Target, large ribosomal subunit protein uL6 from Rubrobacter xylanophilus: MSRIGRAPVEVPGGVSVEISARSVKVRGPKGELTVPVGRGVSVREEDGKLLVERSSDAPQHRAMHGLTRSLLHNAVVGVTDGFAKTLQISGVGYRAQLQGQNVVLQVGYSHPVTVQPREGIQLEVPNPTTIVVRGIDKQQVGQMAAEIRRVRPPEPYKGKGIRYEGEQVRRKVGKAG

Starting design, a 75-residue minibinder: ESPEERRARALRRRLRRRLRALAEEAADDPEVQAAIYELIEAVERISGGTAAALEELEEFREDVEAIFRYYDRLR

Computed backbone of the complex, before any changes:
């Protein structure tokens, strides 16, 4: 049936949902998120799954249906497993240090740079060249990681700076290396 | 161009701008970003300057604002 749409969102053990006409509250071990539900989209729970339905095939209902399903999936993952992004620091003397909830960066400026976590975000520094950004909201984790990287993006010659784990940095070779 | 057509055109322009901002926020999530681009296309396909088209655009605007509040609340 076209109105049910794509595959259901699995609701694992330890997650509960409270379904309203315009929102779905998703509660799990790591916290709680409330996902908006637009007009022309409805959500119901069946056999441990969230079924996302649309009332018509109108383009706005199809688009909202797809978005709602994606946001519900992210919410379920967020409140169970959480999301994390890892950043790596390269450069002699470049380092990060955890001070309370904040990260202090020494990355080549004349002064250290202090980064405060956004609401719902936890910052970790497992070693001086690694920063881990954690949270239940996928978008906020990504935004926080981007903010930290932007303090000193990797430069093209020696790759000094802050990069995402696994990020390929296009390098320029100086004379003979 | 009728008053309804002018209002519909302005509302489409506003929605498109806000949805593009949301798509930039979702750059790290291709599935969500793709869904937001589909919303942008849906705005363009709500055609005409009739009262029905305006009503449909206003309901869509309410849904988009709810998504904005969701993202804004979590900042």
């Amino acid at each position: 049936m076209s109105r049910i749409g794509r595959a259901p969102v699995e609701v694992p053990g330890g997650v509960s949902v409270e379904i309203s006409a315009r929102s779905v509250k998703v509660r799990g071990p790591k916290g709680e998120l409330t996902v908006p539900v637009g007009r022309g989209v409805s959500v119901r729970e069946e056999d441990g799954k969230l079924l996302v339905e649309r009332s018509s095939d109108a383009p706005q209902h199809r688009a909202m249906h797809g978005l709602t399903r994606s946001l519900l999936h992210n919410a379920v993952v967020g409140v169970t497993d959480g999301f994390a992004k890892t950043l790596q620091i390269s450069g002699v003397g470049y380092r990060a240090q955890l001070q309370g909830q904040n990260v202090v960066l020494q990355v080549g400026y004349s002064h250290p740079v202090t980064v405060q976590p956004r609401e719902g975000i936890q910052l970790e520094v497992p070693n001086p060249t690694t920063i881990v950004v954690r949270g239940i909201d996928k978008q906020q984790v990504g935004q926080m990681a981007a903010e930290i990287r932007r303090v000193r993006p990797p430069e093209p010659y020696k790759g000094k700076g802050i990069r995402y784990e696994g990020e390929q940095v296009r390098r320029k070779v100086g004379k003979a290396g | 161009e009728s008053p309804e057509e002018r209002r519909a055109r302005a509302l489409r322009r506003r929605l498109r701008r806000r949805l593009r901002a949301l798509a930039e926020e979702a750059a790290d999530d291709p599935e969500v970003q793709a869904a937001i681009y589909e919303l942008i296309e849906a705005v363009e396909r709500i055609s005409g300057g009739t009262a029905a088209a305006l009503e449909e655009l206003e309901e869509f605007r309410e849904d988009v604002e709810a998504i904005f509040r969701y993202y804004d609340r979590l900042r």

The site centres on the target's helical stretch from Pro59 to Ala75. It is flanked by a strand and loop running from Leu33 to Arg39, and by a polar patch from Asp137 to Gln143. The binder meets it mainly with helices 2 and 3.

All structures here are computed, and every verdict on binding rests on prediction, not measurement. Each mutant is built from and compared with the best design so far, called the parent. Swaps are always in the binder.

## Asp29Asn/Tyr70Arg

Loop residue Asp29 forms a salt bridge with target Lys138 and a hydrogen bond to Asn74. Tyr70, in helix 3, lies against target Thr34, Val35, Pro36 and Leu71. This mutant is predicted to bind more loosely than the parent and is dropped.

Asn29 merely touches target Lys138, while Arg70 trades the ring's packing for a salt bridge to target Asp137. Either loss could be responsible.

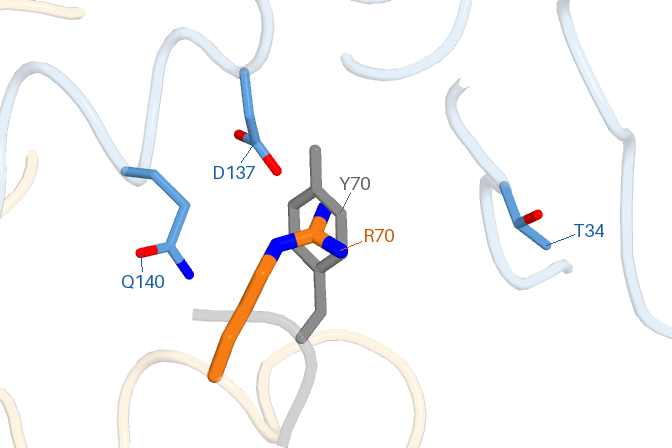
Tyr70Arg near target Thr34, Asp137 and Gln140, with the old binder overlaid on the new pose (old side chain gray, new orange, target blue). Each close-up shows one of several predicted models, with close polar atoms joined by dashes; the discussion ignores those that don't recur across predictions.

## Tyr71Trp

Tyr71, in helix 3, rests on target Gln139. After the swap, the modelled binder holds the target more tightly than the parent does, so Trp71 is kept.

Its partner is unchanged. The broader ring may cover it better, but the contacts alone don't explain the gain.

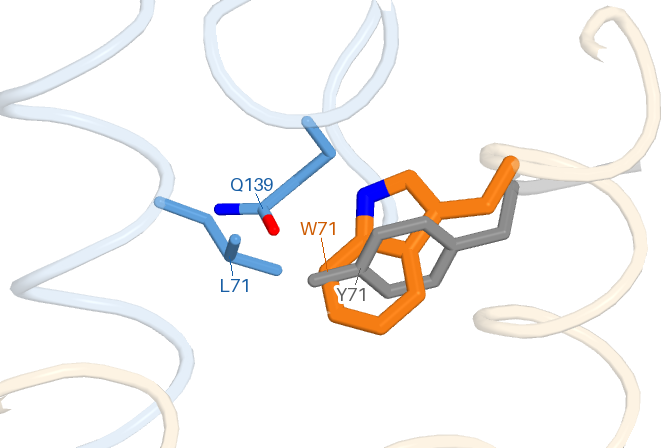
Tyr71Trp with target Leu71 and Gln139.

## Asp28Ser/Leu39Asn

Loop residue Asp28 pairs with target Lys85 and touches Gly142. Leu39, in helix 2, sits against target Ala63 and Met64. The mutant's complex is predicted to be tighter than the parent's, and both swaps carry forward.

Ser28 loses the salt bridge, but Asn39 hydrogen-bonds to the backbone of target Ala63 and Met64. Binder Ile67 and Trp71 also reach target Leu71. The amide plausibly anchors helix 2, though neither swap is tested alone.

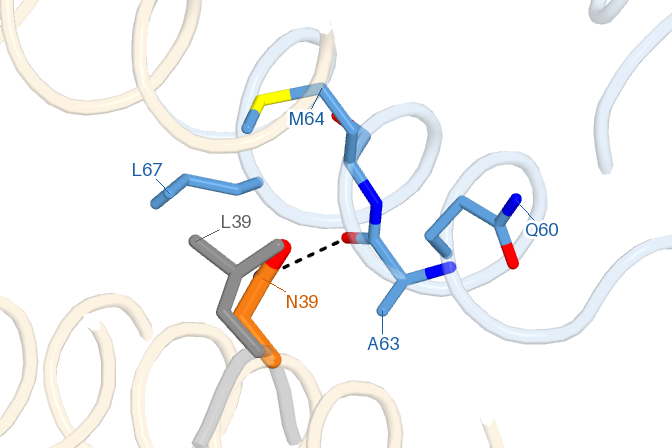
Leu39Asn with target Gln60, Ala63, Met64 and Leu67.

## Ser28Gly/Phe60Leu/Asp63Ser

Ser28 grazes target Gly142. In helix 3, Phe60 covers target Gln60 and Met64, while Asp63 pairs with target Arg22, touches Gly38 and bonds to the Arg39 backbone. Introducing these swaps raises predicted affinity, making this the new parent.

Ser63 keeps the backbone bond and meets target Met64. Gly28 and Leu60 make only glancing contact, and binder Glu25 gains hydrogen bonds to target Gln139 and Gln143. Smaller side chains may let the binder settle better, but the credit can't be divided.

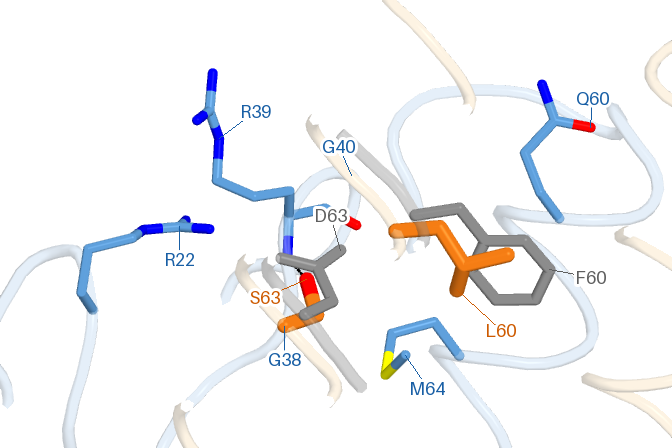
Asp63Ser and Phe60Leu with target Arg22, Gly38, Arg39, Gly40, Gln60 and Met64.

## Ala66Val

Ala66, in helix 3, just brushes target Pro36. Once the swap is made, the binder is expected to grip more loosely than the parent, so alanine stays.

Val66 presses against that proline. Contacts shift elsewhere, with binder Glu56 losing its bond to target Gln60 and Glu59 its salt bridge to target Arg39. The branched side chain may nudge the helix out of place.

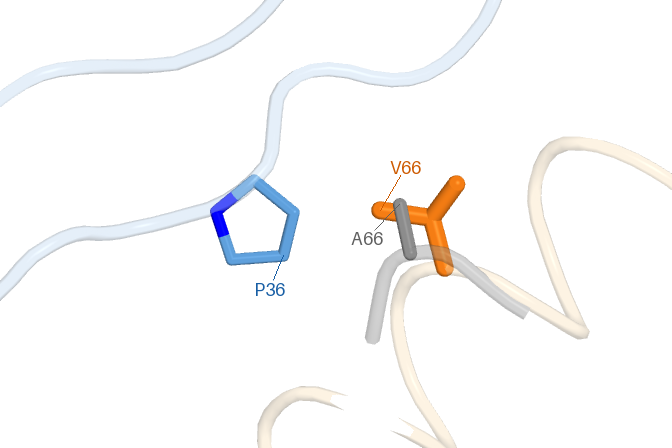
Ala66Val with target Pro36.

## Glu59Leu/Ala66Glu

Glu59, in helix 3, forms a salt bridge with target Arg39, and Ala66 skims target Pro36. Predicted binding is on par with the parent, which stays.

Leu59 still lies against the arginine, and Glu66 hardly meets the proline. The salt bridge appears dispensable, so its loss alone probably doesn't explain the Val66 result.

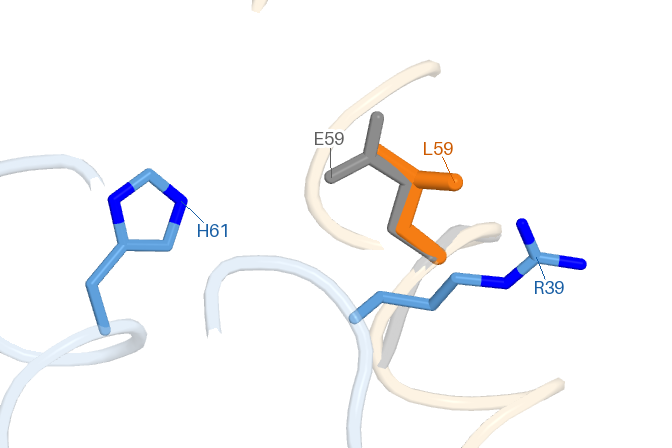
Glu59Leu with target Arg39 and His61.

## Glu25Arg/Glu56Asp

Glu25, in helix 1, hydrogen-bonds to target Gln139 and Gln143, and Glu56, in helix 3, to target Gln60. After these swaps, the modelled binder holds on about as tightly as the parent, and neither is kept.

Arg25 retains only a bond from its backbone to target Gln139, while Asp56 still reaches target Gln60. Charge at position 25 seems to matter little.

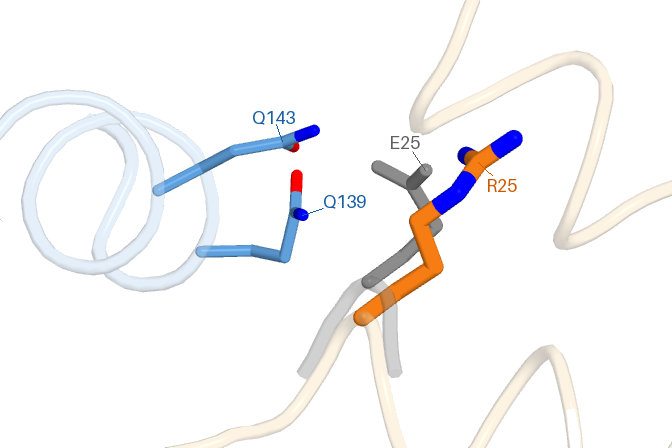
Glu25Arg with target Gln139 and Gln143.

## Asp29Glu/Ala35Pro/Asn39Gln

Asp29 engages target Asn74 and Lys138. In helix 2, Ala35 rests on target Leu67 and Asn39 bonds to the target's Ala63 backbone. The computed complex is looser than the parent's, and the mutant is dropped.

Glu29 keeps the salt bridge but loses target Asn74, Pro35 adds contact with target Gly66, and Gln39 bonds to the target's Gln60 backbone instead. Proline may distort the helix, or the longer side chains may misplace their polar tips.

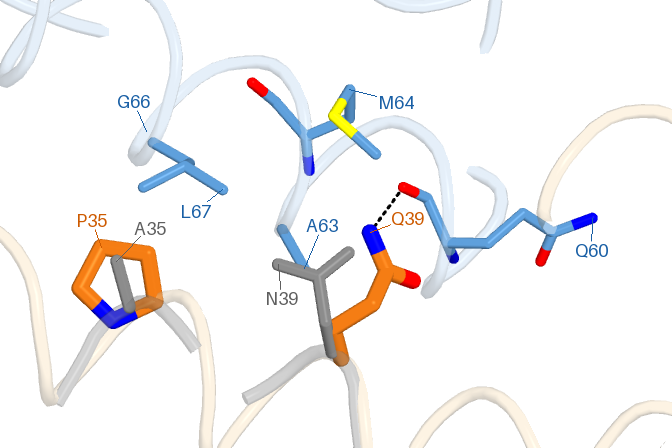
Asn39Gln and Ala35Pro with target Gln60, Ala63, Met64, Gly66 and Leu67.

## Arg45Lys/Glu59Tyr

Arg45, in helix 2, leans on target Pro59, and Glu59 pairs with target Arg39. Introducing these swaps leaves predicted affinity about level, and the parent stands.

Both new residues touch the same partners, minus the salt bridge. Lysine's aliphatic stem probably serves as well as arginine's.

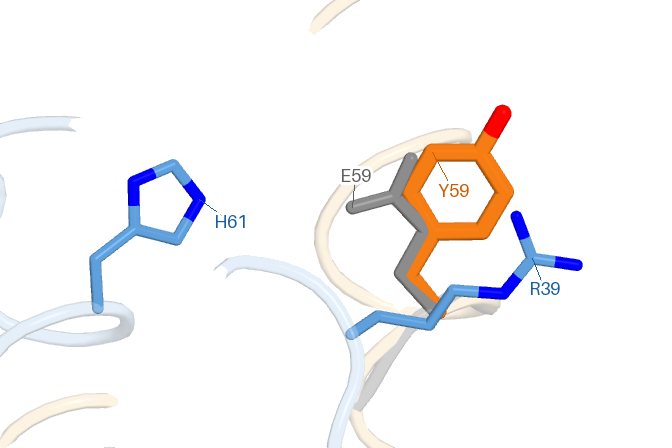
Glu59Tyr with target Arg39 and His61.

## Glu25Ala/Ala42Asp/Arg73Glu

Glu25 bonds to target Gln139 and Gln143. Ala42, in helix 2, nestles against target Pro59 and Gln60, and loop residue Arg73 grazes target Glu119. With these swaps made, the binder is expected to grip far more loosely than the parent, and all are discarded.

Ala25 keeps only its backbone bond to target Gln139, Glu73 has no stable partner, and binder Glu59 loses its salt bridge. Asp42 occupies alanine's spot, where burying a charge could be costly. It is the likeliest culprit, though not isolated.

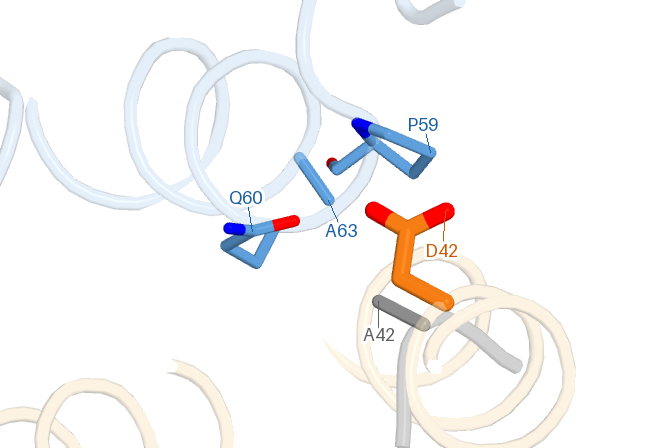
Ala42Asp with target Pro59, Gln60 and Ala63.

## Ala34Arg

Ala34, in helix 2, has no lasting contact with the target. The mutant is predicted to be on par with the parent and is not kept.

Arg34 finds no partner either, probably because it faces solvent.

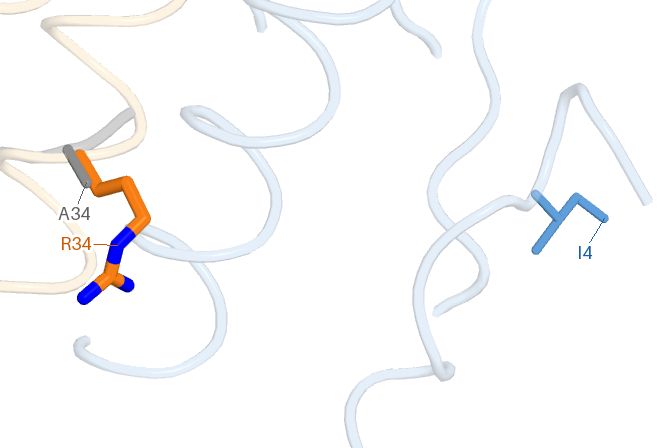
Ala34Arg with target Ile4.

## Glu24Phe/Ala26Ser/Ser63Phe

In helix 1, Glu24 skims target Gln143 and Ala26 has no regular partner. Ser63 bonds to the target's Arg39 backbone and touches Met64. After the swaps, the modelled binder holds on about as tightly as the parent, which stays.

Phe24 and Ser26 make no stable contact. Phe63 spreads over target Val37, Gly38, Met64 and Leu67, but the backbone bond goes, as do binder Glu25's bonds to target Gln139. Added packing may just offset the lost hydrogen bonds.

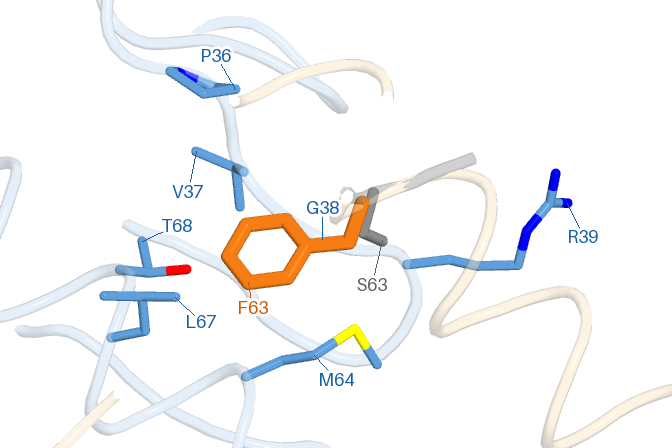
Ser63Phe with target Pro36, Val37, Gly38, Arg39, Met64, Leu67 and Thr68.

## Glu25Asp/Glu56Ser

Glu25 bonds to target Gln139 and Gln143, and Glu56 to target Gln60. The predicted complex is about as tight as the parent's, so nothing carries forward.

Both shorter residues still hydrogen-bond to the same glutamines, whose flexibility may absorb the change in length.

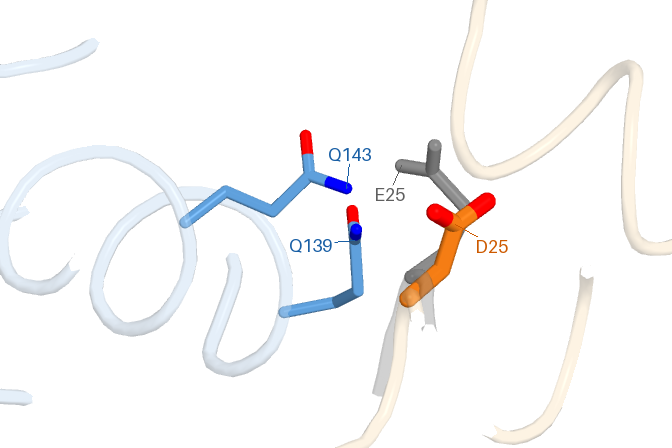
Glu25Asp with target Gln139 and Gln143.

## Glu59Asp/Glu62Asp

Both helix 3 glutamates form salt bridges with target Arg39. Introducing aspartates keeps computed affinity about the same, and the parent remains.

The bridges survive, suggesting that the long arginine can reach either length of acid.

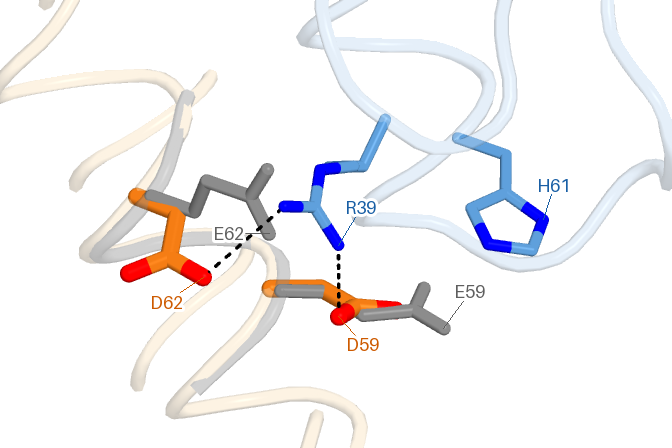
Glu59Asp and Glu62Asp with target Arg39 and His61.

## Glu59Asn/Trp71Phe

Glu59 pairs with target Arg39. Trp71 lies against target Leu71 and Gln139, and its backbone bonds to target Gln140. Once swapped, the binder is expected to grip about as tightly as the parent, which is retained.

Asn59 touches the arginine without a salt bridge, and Phe71 reproduces tryptophan's contacts. A smaller nonpolar ring seems sufficient here.

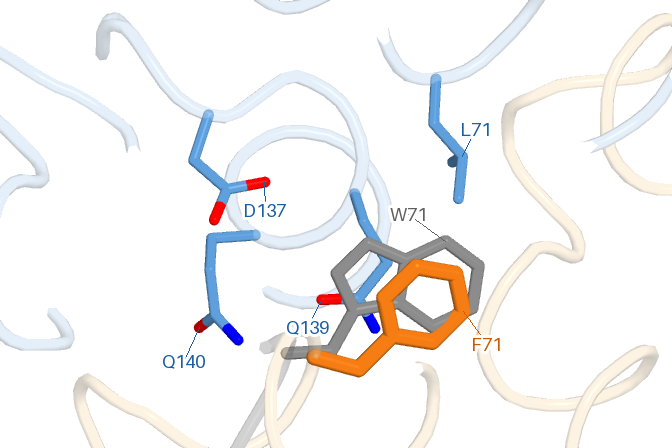
Trp71Phe with target Leu71, Asp137, Gln139 and Gln140.

## Glu56Gln/Trp71Lys/Arg75Leu

Glu56 bonds to target Gln60, Trp71 engages target Leu71, Gln139 and Gln140, and terminal Arg75 brushes target Thr34. This mutant is predicted to bind far more loosely than the parent and is dropped.

Gln56 touches its partner without the hydrogen bond, and Leu75 grazes target Glu119. Lys71 keeps only target Gln139, and binder Glu25 loses its hydrogen bonds. Since position 56 tolerates other swaps, losing the ring is the likeliest cause, although those swaps all kept the bond to target Gln60.

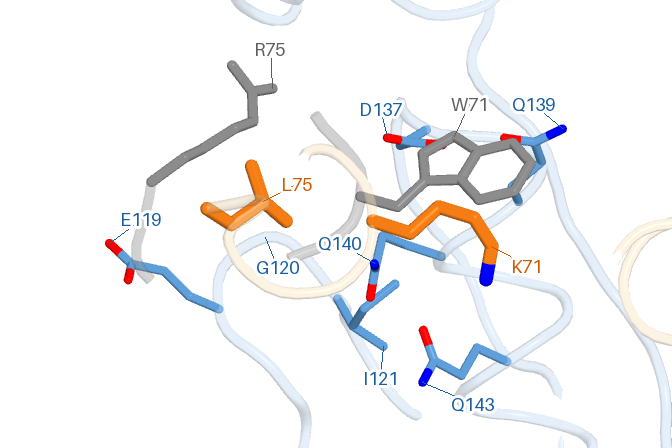
Trp71Lys and Arg75Leu with target Glu119, Gly120, Ile121, Asp137, Gln139, Gln140 and Gln143.

## The best design and what the target wants

Best design: ESPEERRARALRRRLRRRLRALAEEAAGDPEVQAAIYENIEAVERISGGTAAALEELEELRESVEAIFRYWDRLR

It carries Asp28Gly/Leu39Asn/Phe60Leu/Asp63Ser/Tyr71Trp and is predicted to bind far better than the start, with a confidently modelled interface.

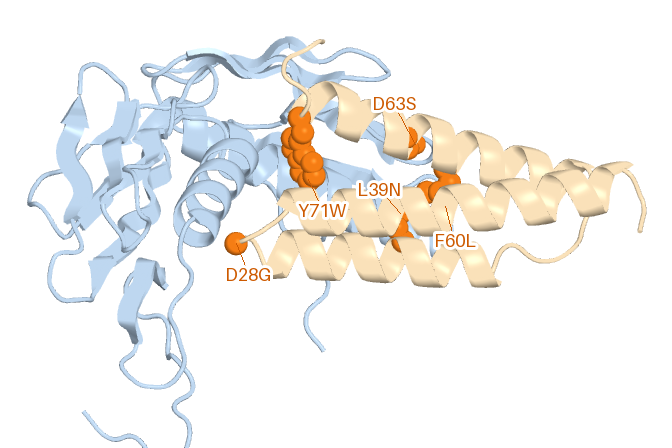
The final complex, with the target pale blue, the binder pale orange and side chains that differ from the start as orange spheres.

The predictions favor a nonpolar centre, with binder Val32, Ala35, Ile36 and Ile67 covering target Leu67 and Leu71. Beside it they favor aromatic rings: Tyr70 on the target strand, and tryptophan or phenylalanine at position 71 against target Leu71 and Gln139.

Short polar side chains suit the surrounding anchors, with Asp29 at target Asn74 and Lys138, and Asn39 at the target's Ala63 backbone. Ser63 suits the target's Arg39 backbone, though phenylalanine is tolerated. Binder positions 25, 34 and 59 accept quite different side chains, and position 56 accepts shorter ones that still bond to target Gln60.

The predictions disfavor valine at binder position 66. On the less direct evidence of combined swaps, they also argue against aspartate at 42, proline at 35, longer side chains at 29 and 39, and a positive charge in place of the ring at 70 or 71.